Antibody Fv design against a Bacteroidales acyl carrier protein

The starting design is an antibody Fv that sits against a helical face of a Bacteroidales acyl carrier protein and the loop beside it. All structures and binding outcomes here come from computation, and none has been tested in an assay.

Target sequence: MTNIEKYNQIFAETLNLGLDEVKDAKFKETPLWDSVGHMTLVAALEDAFDVLLEAEDLMAIRSYQGGIDILSKNYEIEF

Starting design: VH: QVQLQQSGPDVVRPGVSVKISCKGSGYTFNIKSAHWVKQSHAKSLEWIGVINTEDGKTKYNQKFKGKAAITVDKSSSTAYLELARLTSEDSAIYYCASRFIFSAMGYWGQGTSVTVSS VL: DIVLTQSPATLSVTPGDSVSLSCRASQTIFALLHWYQQKSHESPRLLIKYAFLSISGIPSRFSGSGSGTDFTLSINSVETEDFGMYFCQQRSSAPLTFGAGTKLELK

Predicted complex (target, then binder):
């Protein structure tokens, strides 16, 4: 699977979204993206991309695009 | 199945140094970091530091700067901890730990006992 | 450095009891806390990541809760193989730090 395919599937499964819905996901707006969903999502991303997010970065992921931006900018993941 | 195999126990005199090895085996090709943890008493765990196995960058607990040096040999998938100028306070079990699949220290070596004996 | 205070230091129980182990952080660490078990003569084993997330292969009787500064590891119906030390560990900031541990022992 490509990196973007892995990313999309993690969002879809964790947040119970269709793949066509993941791009609009936002923390505390998407129903399952509450504090529990957030930690589940972050843990899944760390496992899939083999990274250890700094606490500041972990807390700064608040949208689908925000996660892509942080992983690419700070952790060298290419999408 | 990731396994971390550490070098055997050392009994050493005060003032010398030791170098402990931690070799990854099995499903090891994606180990991104190696951590070292000291256990001085059965209950007390102290994080020494971490090395990024890809770029060799280290981060140390300030308490261990000047005492510990962490290195890696990528070709053999082996991380090392060197402890300098040993005293009786350095007598402990030293663990290496690695993250392969999980964000926590999910894989631990068996531990290496270091005994500083006068 | 972030200090983790575990209580009680020792917990004496009979198999079948349900217990709770406390870990308190000196400042907020959000949910950035892991729990480890260490049996006699063994390396630590990861039980719970991020305060409450389960680990594959860990019995379901282990669960975690909490956020901020107060965290709990719960063991429903303790089994004889559960005796040993339990450590919490924070990853909110370097240096990574551990609590002093709680010893779970047979009453």

Heavy-chain residues carry the prefix H:, light-chain residues carry L:, and target residues have none. Numbering runs sequentially along each chain and follows no antibody scheme.

The light chain covers the mostly nonpolar part of the site. L:Ala31 rests on Met39, L:Phe52 on Val36 and Met39, and L:Leu32 on Ala55. L:Tyr50 lies across Met39, Ala43 and Glu46 and hydrogen-bonds to Glu46. L:Arg91 leans on Leu52 and hydrogen-bonds to the backbone of Leu53. Along the acidic edge, framework residue L:Lys49 forms a salt bridge with Asp47, H:Ser103 hydrogen-bonds to Glu46, the backbone of H:Phe102 bonds to Asp47, and H:Lys32 lies against Asp50. Each trial modifies the current lead, meaning the best design so far, and is compared with it.

Trial 1. The L:p.Leu32Phe + L:p.Tyr50Gly variant shows reduced predicted binding to the target. Glycine in CDR-L2 removes the ring that covers Met39 and Ala43, along with the hydroxyl that bonds to Glu46. Phenylalanine in CDR-L1 adds bulk where leucine meets Ala55. The variant cannot be placed reliably on the target, and either replacement could be responsible. Neither is kept.

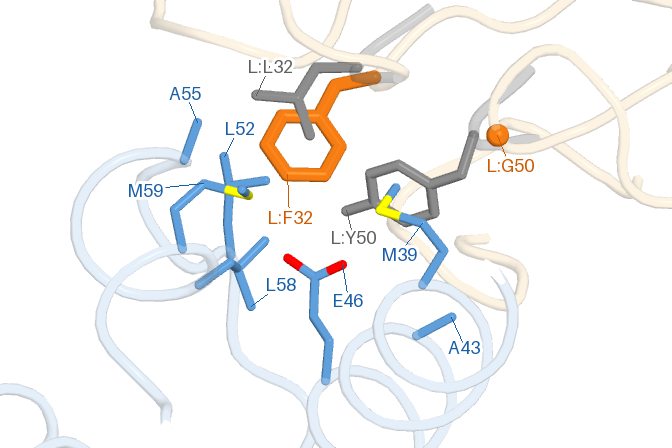
L:p.Leu32Phe + L:p.Tyr50Gly near Met39, Ala43, Glu46 and Ala55, with old side chains in gray, new ones in orange and target residues in blue. The close-ups each come from a single predicted structure, whose polar contacts are dashed; only those that persist from model to model count as bonds in the text.

Trial 2. Relative to the current lead, H:p.Phe100Leu is predicted to make the Fv a roughly equivalent binder. The CDR-H3 phenylalanine only grazes Asp50, and leucine only grazes Asp47. The ring seems to contribute little at this peripheral position, and the lead is unchanged.

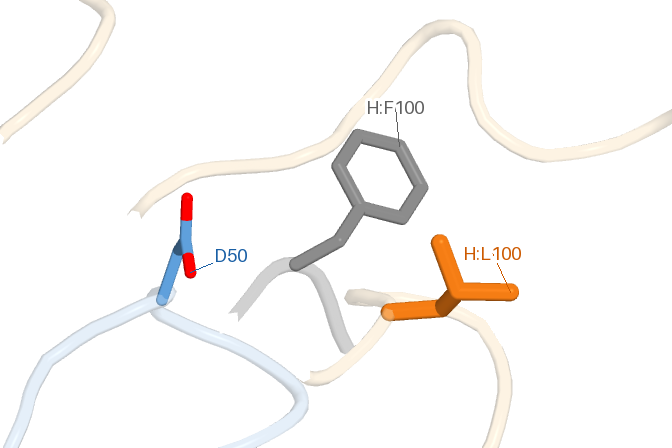
H:p.Phe100Leu, shown with Asp50.

Trial 3. With H:p.Lys32Leu installed, the Fv is expected to be a far inferior binder. The CDR-H1 lysine lies against Asp50, and with leucine no dependable pose emerges. The likely reason is that a positive, flexible side chain complements the carboxylate, whereas a branched hydrocarbon offers it no partner. Lysine stays.

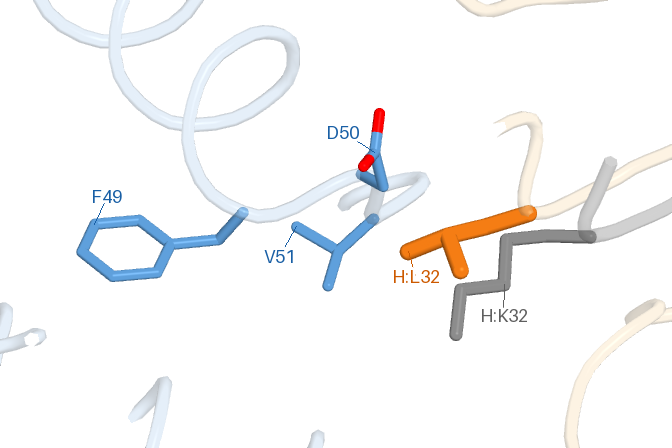
H:p.Lys32Leu beside Phe49, Asp50 and Val51.

Trial 4. The H:p.Phe102Arg + L:p.Leu32Asn variant shows sharply reduced binding in the prediction. H:Phe102 bonds to Asp47 through its backbone, which arginine could in principle also do, while asparagine puts a polar amide at the nonpolar contact with Ala55. The variant's position on the target is uncertain, so the two effects cannot be separated. Both replacements are dropped.

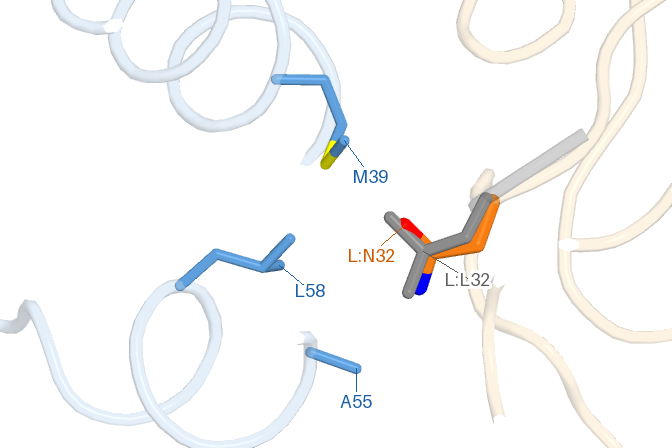
L:p.Leu32Asn near Met39, Ala55 and Leu58.

Trial 5. Relative to the current lead, H:p.Arg99Leu + L:p.Ser92Gly makes the Fv a poorer predicted binder. The CDR-H3 arginine brushes Glu46, Asp50, Val51 and Leu52, and the CDR-L3 serine brushes Ala55. Such light contacts do not explain why the variant lacks a reliable pose. Losing a positive charge near the acids may matter, as may the flexibility of glycine. The lead stands.

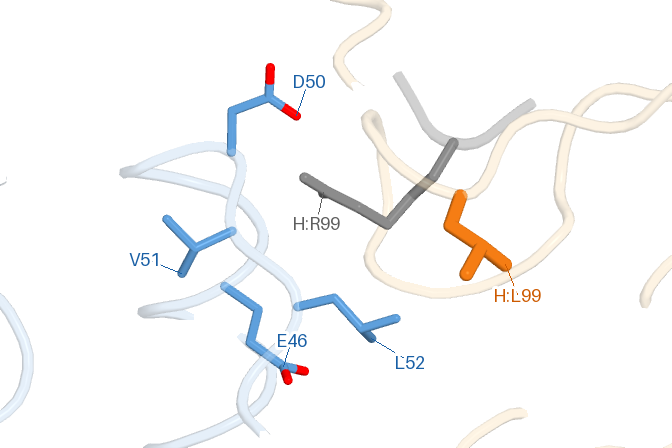
H:p.Arg99Leu laid onto the earlier design's pose, with Glu46, Asp50, Val51 and Leu52.

Trial 6. With H:p.Ile101Lys + H:p.Phe102His installed, the Fv is predicted to be a far superior binder. Both CDR-H3 positions now make only glancing contact with Asp47, and the backbone hydrogen bond from H:102 is gone, so direct contacts do not account for the gain. Exchanging hydrophobic side chains for a cationic and a polar one plausibly suits the acidic surroundings, though neither can be credited alone. This variant becomes the current lead.

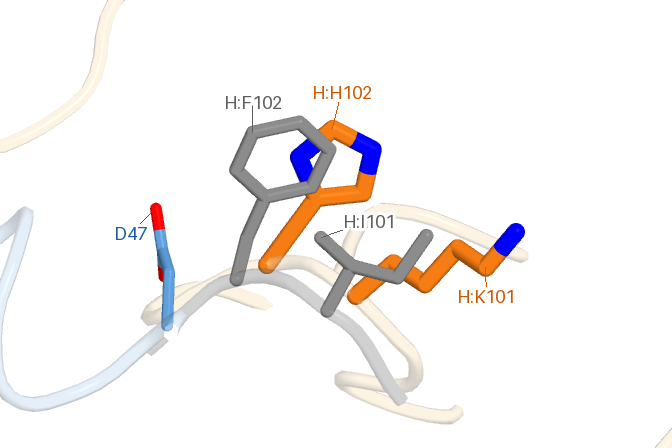
H:p.Ile101Lys + H:p.Phe102His, shown with Asp47.

Trial 7. The L:p.Leu32Trp variant shows greatly reduced computed binding. Leucine fits against Ala55, but with tryptophan the complex has no trustworthy arrangement. This isolated replacement suggests that an indole is too large for the space. Together with the phenylalanine and asparagine variants, it is consistent with a need for a medium-sized aliphatic side chain. Leucine stays.

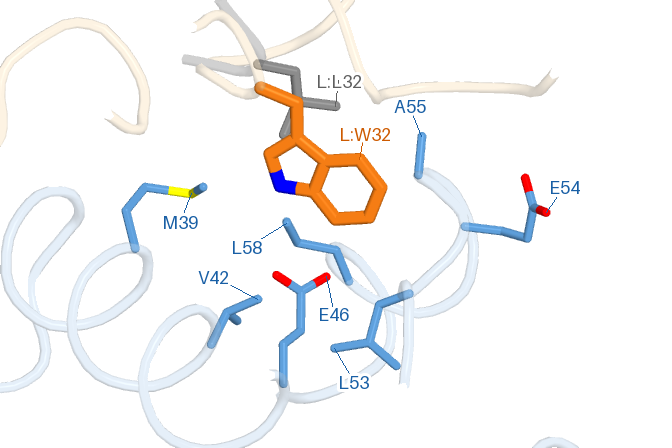
L:p.Leu32Trp among Met39, Val42, Glu46, Ala55 and Leu58.

Trial 8. Relative to the current lead, L:p.Leu32Tyr + L:p.Arg91Trp is predicted to make the Fv a much poorer binder. In this lead, the CDR-L3 arginine forms a salt bridge with Glu46 in addition to its contact with Leu52 and its bond to the Leu53 backbone. Tryptophan cannot supply that charge, and tyrosine again puts a ring where leucine meets Ala55. Either could explain the absence of a reliable pose, and neither is kept.

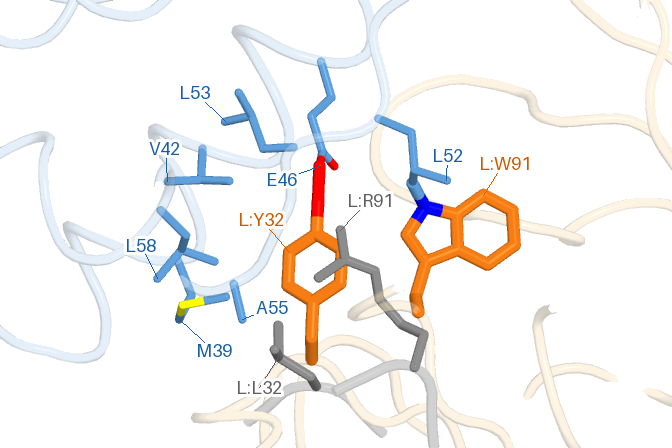
L:p.Leu32Tyr + L:p.Arg91Trp near Glu46, Leu52, Leu53 and Ala55.

Trial 9. With H:p.Lys101Arg installed, the Fv is expected to be an essentially equivalent binder. Both side chains are positive and only skim Asp47. If this position helps, it probably does so through general charge or polarity, with no precise fit required. The lead retains lysine.

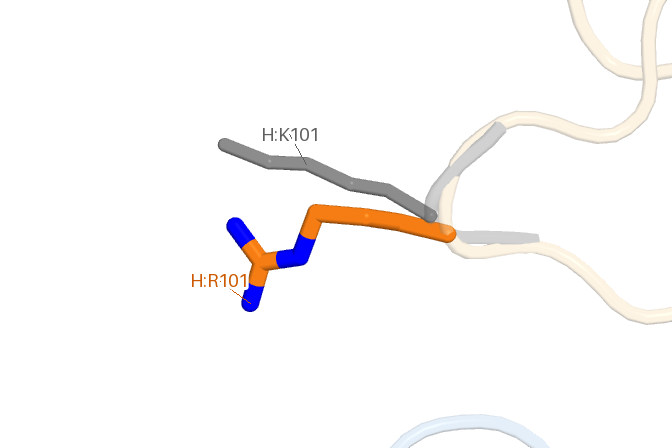
H:p.Lys101Arg, with no target residue close enough to be drawn.

Trial 10. The L:p.Leu53Tyr variant shows a large drop in predicted binding. The CDR-L2 leucine rests on Thr40, while the tyrosine variant cannot be positioned with confidence. A long, rigid ring may be hard to accommodate against this part of the helix. The replacement is discarded.

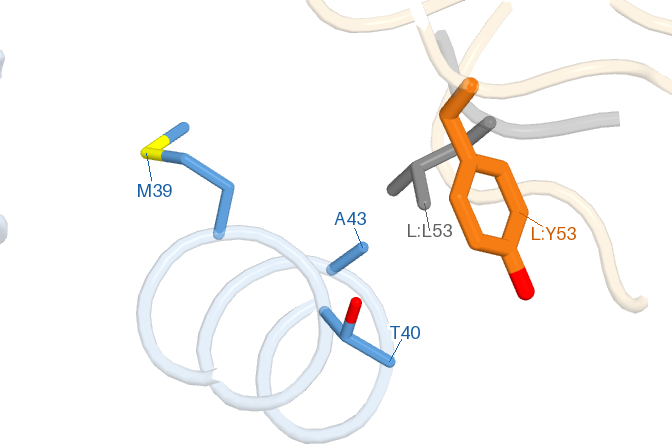
L:p.Leu53Tyr beside Met39, Thr40 and Ala43.

Trial 11. Relative to the current lead, H:p.Ser103Val makes the Fv a poorer binder in the model. The CDR-H3 serine hydrogen-bonds to Glu46 and Asp47, whereas valine has no hydroxyl and holds no persistent contact. Nearby, H:Arg99 leaves Leu52 for a salt bridge and backbone hydrogen bond with Asp50, H:Lys32 loses Asp50, and L:Tyr50 no longer presses against Glu46. The new bonds apparently do not offset the losses, and serine stays.

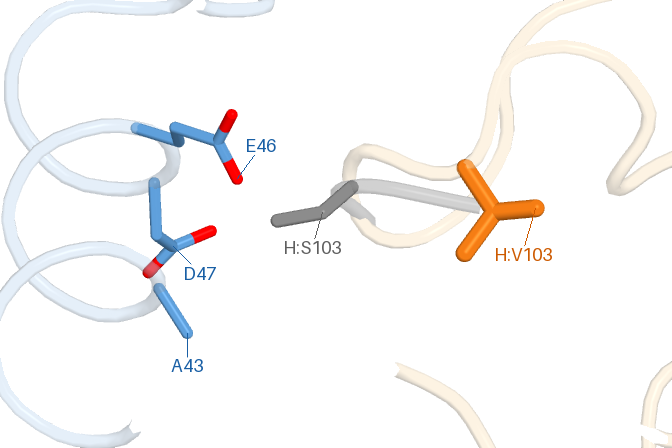
H:p.Ser103Val near Ala43, Glu46 and Asp47.

Trial 12. With H:p.Lys59His + H:p.Ser103Gly installed, the Fv is predicted to be an inferior binder. Histidine in CDR-H2 gives up the lysine's faint contact with Glu54. Glycine only skirts Glu46, Asp47 and Leu52, although H:His102 gains a backbone hydrogen bond to Asp47. As with valine, the missing hydroxyl is a plausible cause, but the histidine may contribute. Neither replacement is kept.

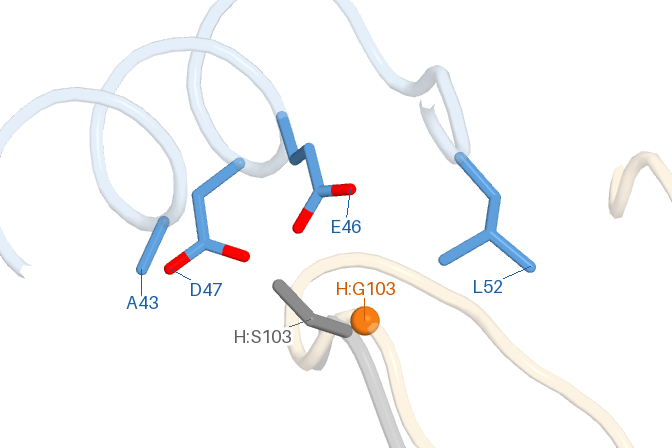
H:p.Ser103Gly with Ala43, Glu46, Asp47 and Leu52.

Trial 13. The L:p.Ala31Met variant shows improved predicted binding. Alanine in CDR-L1 reaches only Met39, while methionine keeps that contact and extends to Ser35. Its long, flexible side chain probably covers more of the helix without crowding it. Across the interface, H:Lys32 gains a salt bridge with Asp50. This variant becomes the current lead.

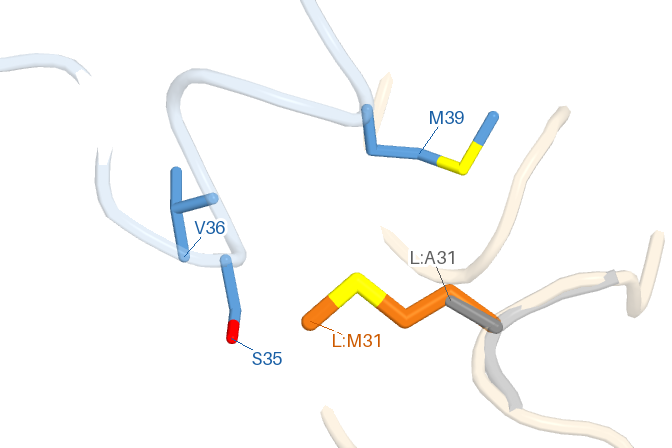
L:p.Ala31Met alongside Ser35, Val36 and Met39.

Trial 14. Relative to the current lead, L:p.Leu53Ile is predicted to make the Fv a better binder. Leucine's firm contact with Thr40 gives way to light contacts spread over Met39, Thr40 and Ala43, which do not clearly explain the gain. Given the tyrosine result, a compact aliphatic side chain seems to suit this spot, and branching nearer the backbone may improve the fit. Isoleucine is carried forward.

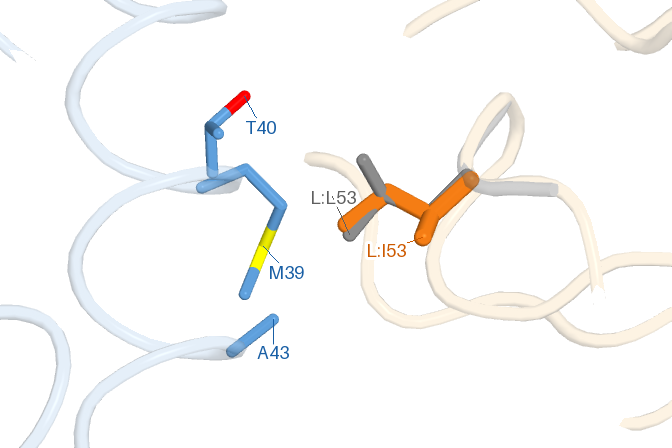
L:p.Leu53Ile beside Met39, Thr40 and Ala43.

Trial 15. With L:p.Phe52Asn installed, the Fv is expected to be a markedly inferior binder. The CDR-L2 phenylalanine covers Val36 and Met39, but the smaller, polar asparagine hardly reaches Val36. L:Phe30 also loses its hold on Ser35, His38 and Met39. The ring therefore seems both to bury hydrophobic surface and to keep neighboring CDR-L1 seated. Phenylalanine stays.

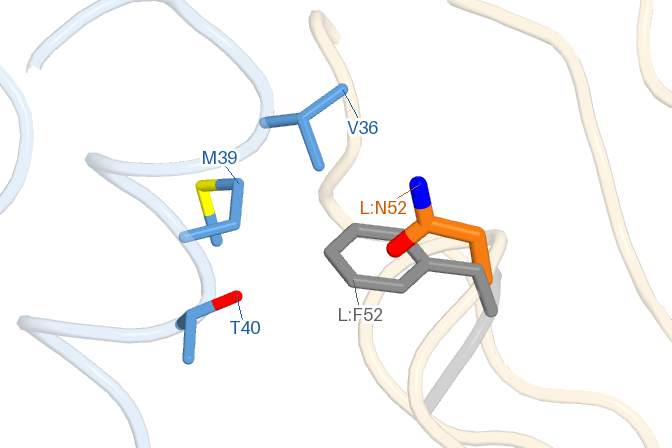
L:p.Phe52Asn near Val36, Met39 and Thr40.

Trial 16. The H:p.Arg99Glu + L:p.Arg91Lys variant shows reduced computed binding. Glutamate at H:99 still meets Leu52 but forfeits the arginine's salt bridge with Asp50. Lysine at L:91 only grazes Leu53 and Ala55, losing the Glu46 salt bridge, the Leu52 contact and the backbone bond to Leu53. H:Lys32 picks up Leu52 and L:Tyr50 picks up Leu58, while L:Phe30 loses Leu58 and L:Lys49 loses its bridge to Asp47. Charge reversal near an acid and the loss of a guanidinium's reach are both plausible causes. The lead keeps both arginines.

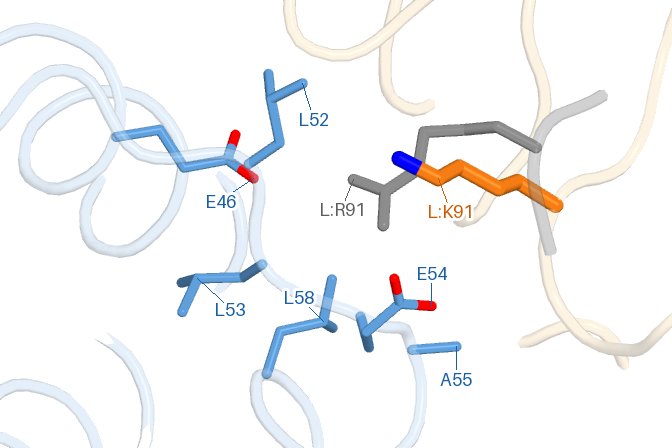
L:p.Arg91Lys with Glu46, Leu52, Leu53 and Ala55.

Trial 17. Relative to the current lead, L:p.Tyr50Asn makes the Fv a far poorer predicted binder. Tyrosine spans Met39, Ala43 and Glu46 and hydrogen-bonds to Glu46, and without it no credible pose is found. Asparagine can form hydrogen bonds but presumably lacks the necessary reach and nonpolar surface, a reading that also fits the glycine variant. Tyrosine stays.

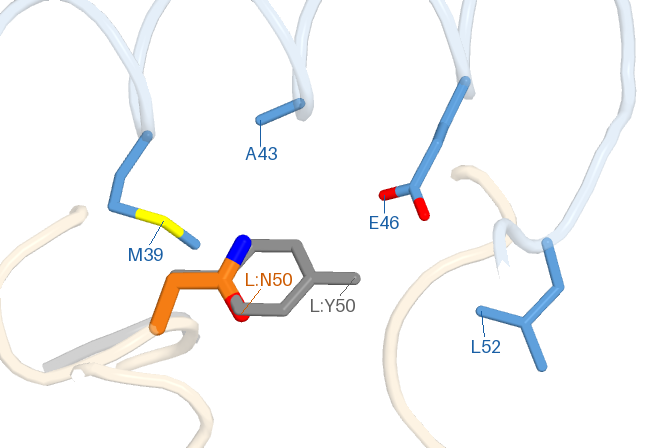
L:p.Tyr50Asn near Met39, Ala43, Glu46 and Leu52.

Trial 18. With H:p.Ser33Asp + H:p.Ala104Leu installed, the Fv is predicted to be a superior binder. In CDR-H1, neither serine nor aspartate holds a lasting target contact. In CDR-H3, leucine reaches Leu52 where alanine does not. H:His102 settles against Glu46 and Asp47 and hydrogen-bonds to Asp47, while H:Ser103 loses its bond to Glu46, L:Phe30 loses Leu58 and L:Lys49 loses its salt bridge. The added hydrophobic contact is an appealing explanation, but an indirect effect of the aspartate cannot be excluded. Both replacements are kept.

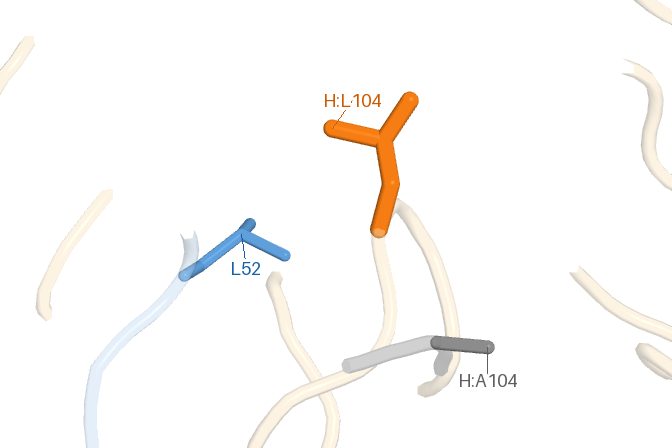
H:p.Ala104Leu, shown with Leu52.

The best design overall is the trial 18 variant, H:p.Ser33Asp + H:p.Ile101Lys + H:p.Phe102His + H:p.Ala104Leu + L:p.Ala31Met + L:p.Leu53Ile. Its interface is modelled with confidence, and it is predicted to bind far better than the starting design.

Final design: VH: QVQLQQSGPDVVRPGVSVKISCKGSGYTFNIKDAHWVKQSHAKSLEWIGVINTEDGKTKYNQKFKGKAAITVDKSSSTAYLELARLTSEDSAIYYCASRFKHSLMGYWGQGTSVTVSS VL: DIVLTQSPATLSVTPGDSVSLSCRASQTIFMLLHWYQQKSHESPRLLIKYAFISISGIPSRFSGSGSGTDFTLSINSVETEDFGMYFCQQRSSAPLTFGAGTKLELK

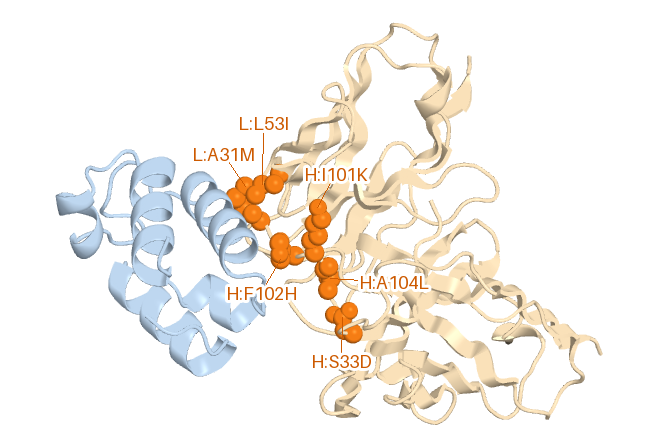
The whole final complex, with the target in pale blue, the Fv in pale orange and side chains that differ from the start as orange spheres.

On this target, the predictions favor close nonpolar coverage of the helical surface around Met39. L:Phe30, L:Met31, L:Leu32, L:Tyr50 and L:Phe52 all meet that residue, and between them extend from Ser35 and Val36 to Ala55, Leu58 and Met59. Rings are preferred at L:50, where the hydroxyl also bonds to Glu46, and at L:52. A flexible methionine suits L:31, and medium-sized aliphatic side chains suit L:32 and L:53.

Along the acidic edge formed by Glu46, Asp47 and Asp50, the predictions favor cations and hydrogen-bond donors. H:Lys32 forms a salt bridge with Asp50, and H:His102 bonds to Asp47 and Asp50. H:101 accepts lysine or arginine, and serine is preferred at H:103, although its bonding shifts between designs. In the target's loop, Leu52 is covered by H:Leu104 and H:Arg99, while L:Arg91 bonds to the Leu53 backbone.

The predictions argue against bulky rings at L:32 and L:53, small polar replacements at L:50 and L:52, and hydrophobic replacements at H:32 and H:103. They also discourage giving up the arginines at H:99 and L:91, though that evidence comes only from paired replacements.